The target is a protein-tyrosine-phosphatase from Rotaria.

Target sequence: MITDSKSFTASVAPSANILPILVDYNISQITPYLYVTAEDTVREFSKVFSYGIGCVINVAQELPQIMFPPQTGIESFKYPIIDTPMFPVSHYFDIVADRIAVNTASNRRTLLYCRQGRSRSITFTLAYLIKHHHLPLPTAYSLVKSRRQIAQPNVGFWSQLRFYEVTQQKMIASINGYPHHPVTYGAQVFNKISNGLDSIIAQLPIVNTFTHMRGSISENTKIEPYHYGRKRRQSVYSHPDDIGHRANILQRLNFLK

Starting minibinder sequence: MERLEQVYEKVVKDPELKALLMQAIMSGSDDDFNALEKRFNEKFPESAIQMMQFKNLLMIMVQ

All structures and outcomes described here are computed predictions, plausible but untested by experiment.

The first step makes K18L in the binder's second helix, where the lysine lies against target I200 and hydrogen-bonds to Q203. The variant underperforms in silico. It has no reliable pose, perhaps because leucine cannot supply that hydrogen bond.

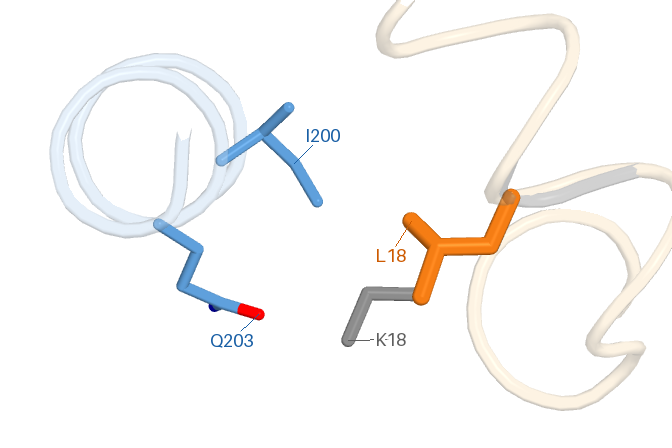
K18L overlaid on the parent's pose, with the old side chain gray, the new one orange, and target I200 and Q203 blue. Only one of the repeated predictions is pictured each time, with dashes for its possible hydrogen bonds; some don't hold up in repeat predictions, and the text doesn't count them.

L57F alters a leucine in the binder's fourth helix that nestles among target L135, T139, F190 and I193. The modelled interaction gets much weaker. No clear binding mode emerges, suggesting that this hydrophobic pocket cannot fit a rigid ring.

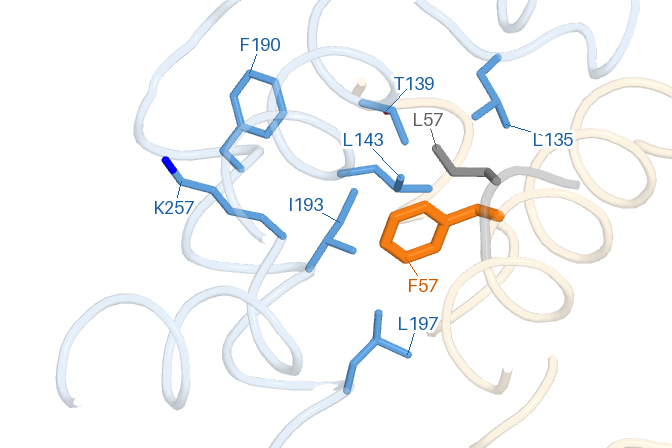
L57F among target L135, T139, F190 and I193.

In the binder's first helix, Y8F removes the hydroxyl from a tyrosine that touches target G196 and hydrogen-bonds to its backbone. The result is a poorer predicted binder. Its placement is uncertain, so this parent sequence may depend on that bond.

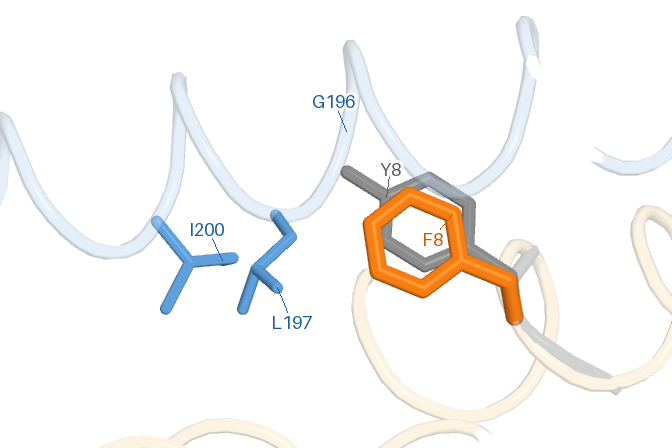
Y8F overlaid on the parent's pose, beside target G196, L197 and I200.

The next step pairs S27P, at a second-helix serine that grazes target G229, with L57M, in the pocket lined by target L135 and F190. Together they are predicted to destabilize the complex greatly, leaving no dependable pose. Proline may distort the helix, or methionine may fit less snugly than leucine.

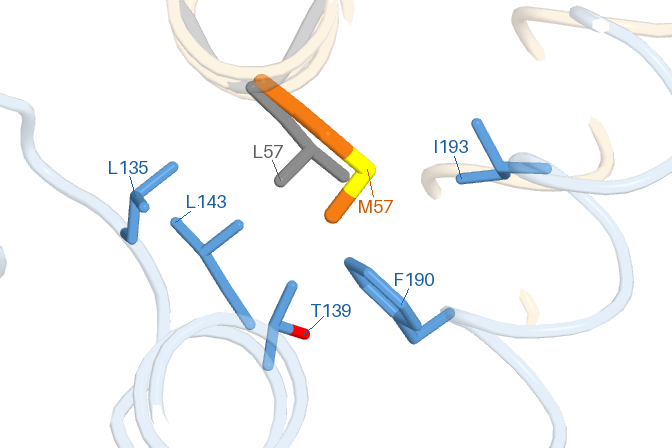
L57M overlaid on the parent's pose, among target L135, T139, F190 and I193.

Q63E puts an acidic side chain on the binder's C-terminal residue, which rests on target P32. This variant probably underperforms in silico. With no trustworthy pose, contacts cannot explain why.

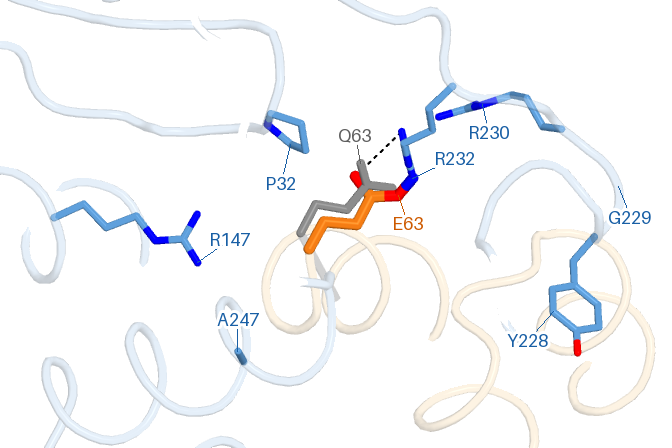
Q63E near target P32, R147 and R230.

E5D shortens a first-helix glutamate lying against target K192, while F33W enlarges a third-helix residue with no consistent target contact. The modelled interaction gets much stronger, and both mutations enter the parent sequence. The binder shifts, and its D5 touches target V189 and forms a salt bridge with K192. Binder Q53 reaches target I172, while binder L4 and L58 leave target V189 and L197, respectively. W33 still has no steady partner, so the salt bridge is the likelier cause, though neither mutation is tested alone.

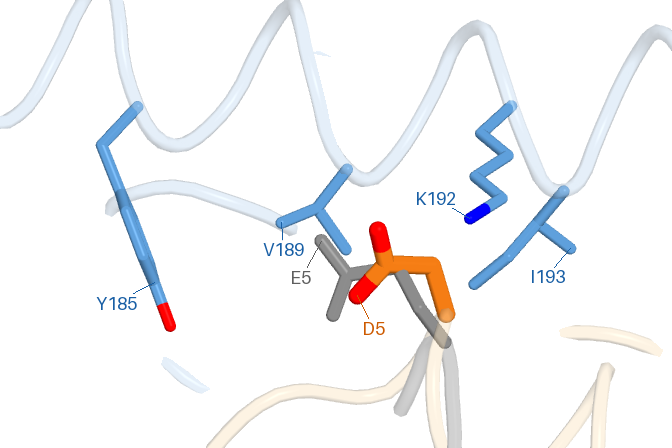
E5D beside target Y185, V189, K192 and I193.

M61W replaces a fourth-helix methionine seated against target F190, S194 and L197. The variant is a far poorer predicted binder. It cannot be placed reliably, probably because the bulky indole overfills a space suited to a flexible chain.

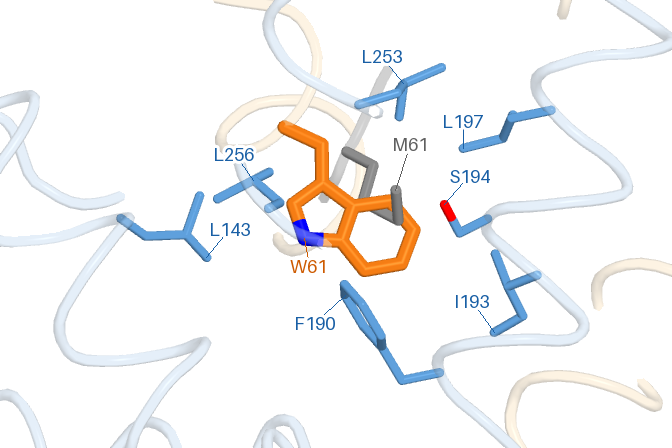
M61W among target F190, I193, S194 and L197.

D5Y exchanges the binder aspartate that touches target V189 and pairs with K192. It underperforms badly in silico. The pose becomes uncertain, consistent with a need for a small, negatively charged residue here.

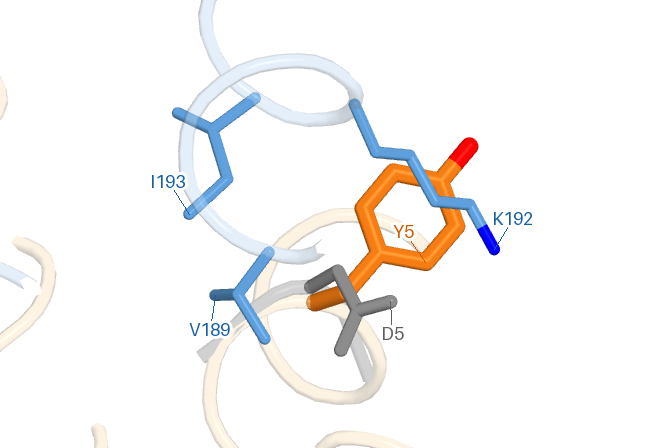
D5Y overlaid on the parent's pose, near target V189, K192 and I193.

D5L changes the same aspartate, alongside I25V at a second-helix residue that only brushes target L197, I200 and L204. The pair is predicted to destabilize the complex substantially. In a shifted pose, binder L5 touches target K192 and I193, and binder V25 meets target L204. The salt bridges from binder D5 and E9 to target K192 both vanish, a plausible cause, although I25V may contribute.

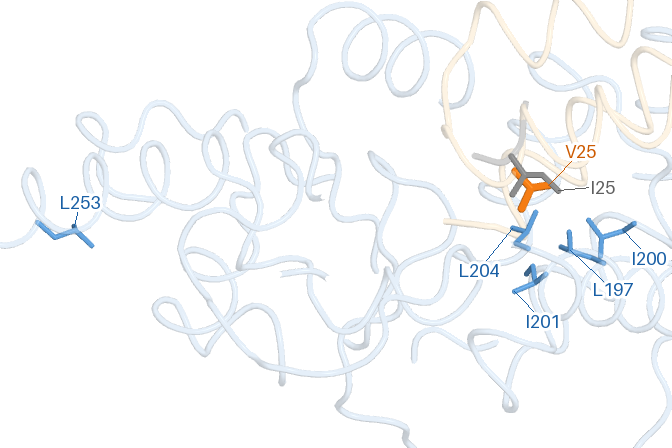
I25V near target L197, I200 and L204.

Y8F is now applied to the parent sequence carrying E5D and F33W, where the tyrosine still hydrogen-bonds to the backbone of target G196. The variant outperforms in silico, and the mutation is kept. Binder F8 contacts target I193, G196, L197 and I200. Binder V12 and L21 also reach target I200, and binder M61 reaches target I193, although the salt bridge from binder E9 is lost. In the shifted pose, hydrophobic packing apparently outweighs the hydrogen bond, so the same mutation can have opposite effects in different backgrounds.

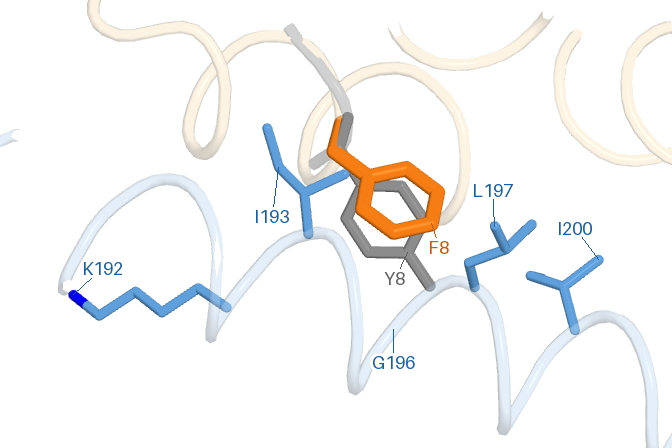
Y8F among target I193, G196, L197 and I200.

I49K places a charge in the binder's fourth helix, where isoleucine leans on target I172. Predicted binding is essentially unchanged, and the parent sequence stays. Binder K49 hydrogen-bonds to the backbone of target Q169, a residue that binder Q53 now also bonds to. These polar contacts seem to offset the lost packing.

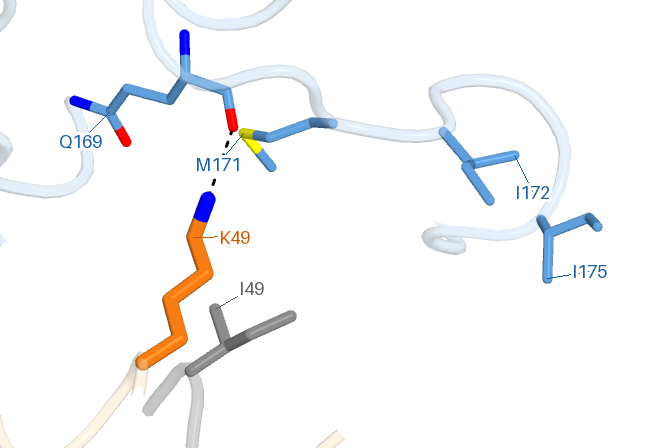
I49K beside target Q169, M171 and I172.

Farther along that helix, I60N replaces an isoleucine that contacts target T31, H133 and L143 and hydrogen-bonds through its backbone to R147. The modelled interaction weakens sharply. No convincing pose remains, likely because a polar amide is a poor substitute for buried hydrocarbon.

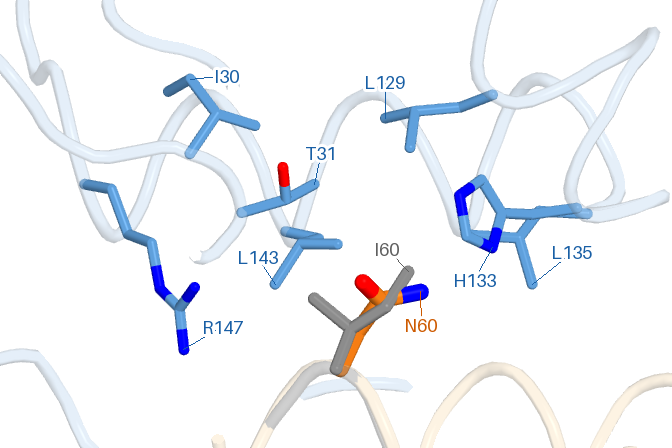
I60N overlaid on the parent's pose, among target T31, H133, L143 and R147.

L4F enlarges a first-helix leucine that touches target P136. This makes a much poorer predicted binder. The ring reaches target T139, V189 and I193, but binder R3, F8 and F54 lose contacts with target Y185, L197 and I193, respectively. It seems to gain room at its neighbours' expense.

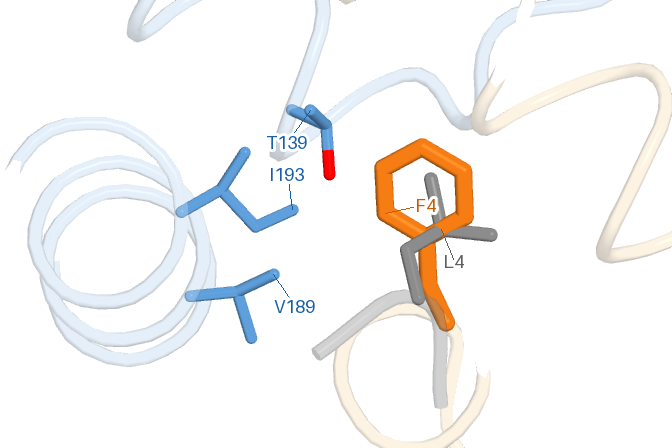
L4F near target T139, V189 and I193, with the parent overlaid on the new pose.

The next step combines K18I and M22F in the second helix. The lysine contacts target I200 and bonds to Q203, while the methionine lies on target Q203 and L204. In silico, the variant underperforms by a wide margin. The pose shifts, with both new residues on target I200 and the phenylalanine also on P205, while binder V12 and L21 lose their hold on that isoleucine. The missing hydrogen bond, as with K18L, or crowding by the ring could be responsible.

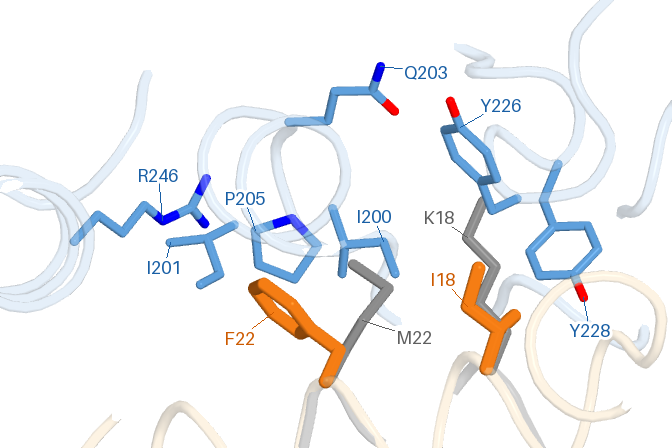
K18I and M22F near target I200, Q203 and P205, with the parent overlaid on the new pose.

E2N changes a binder loop residue with no lasting target contact, and L58F a fourth-helix leucine that skims target I193 and L197. The combination is predicted to destabilize the complex severely. Binder N2 stays free and F58 presses on both target residues, but binder F8 loses target I193 and binder R3 leaves target Y185. Crowding is plausible, though the two mutations are not separated.

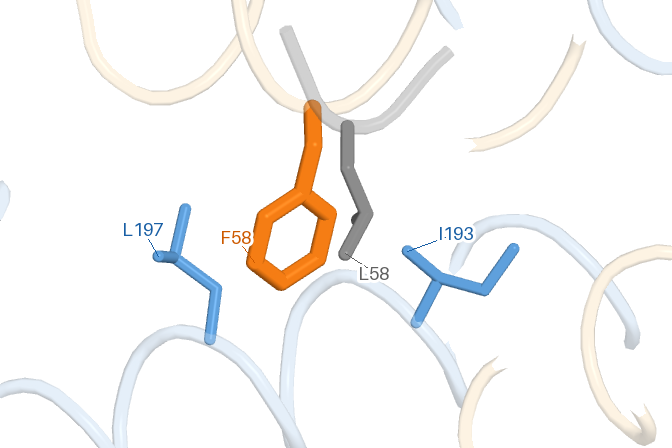
L58F beside target I193 and L197.

F54L trims a fourth-helix ring that rests against target I193. The variant is a better predicted binder and becomes the parent sequence. Leucine keeps that contact, while binder L57 gains target F190 and binder L58 gains target L197. Binder F8 gives up target L197 and I200. The smaller side chain may let the fourth helix settle more closely.

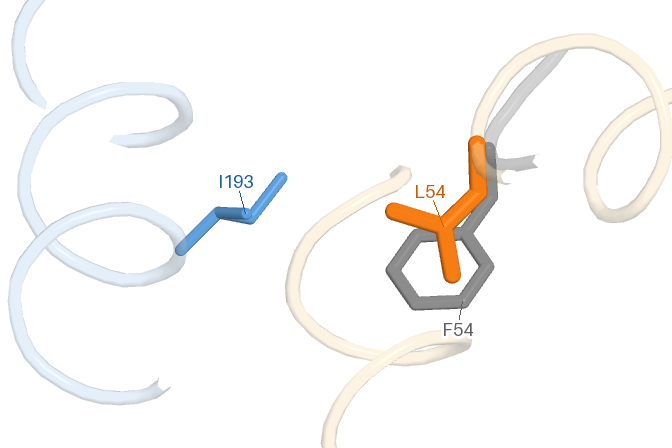
F54L against target I193.

The best design overall carries E5D, Y8F, F33W and F54L. It far outperforms the starting sequence in silico, and its interface is modelled with confidence.

Final sequence: MERLDQVFEKVVKDPELKALLMQAIMSGSDDDWNALEKRFNEKFPESAIQMMQLKNLLMIMVQ

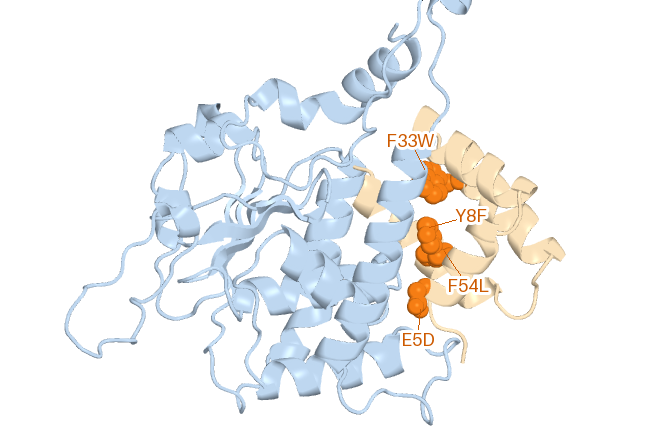
The whole final complex, with the target pale blue, the binder pale orange and the mutated side chains as orange spheres.

The predictions favor a binder that covers the target's hydrophobic helical surface from V189 to I200 without crowding it. In the binder's fourth helix, that means moderately sized nonpolar side chains: leucine at 54, 57 and 58, isoleucine at 60 and methionine at 61. Binder L57 and I60 extend this coverage toward target L135 and L143. Phenylalanine is preferred at binder position 8 with E5D and F33W present, whereas tyrosine is preferred in the starting background.

Around this core, the predictions favor a short acid at binder position 5 facing target K192, and a lysine at binder position 18 reaching target Q203. Binder position 49 accepts either isoleucine or lysine. They disfavor replacing D5 or K18 with hydrophobic residues and making position 60 polar. New aromatic rings at binder positions 4, 5, 57 and 61 are also disfavored, as they may be at 22 and 58, which change only alongside other mutations.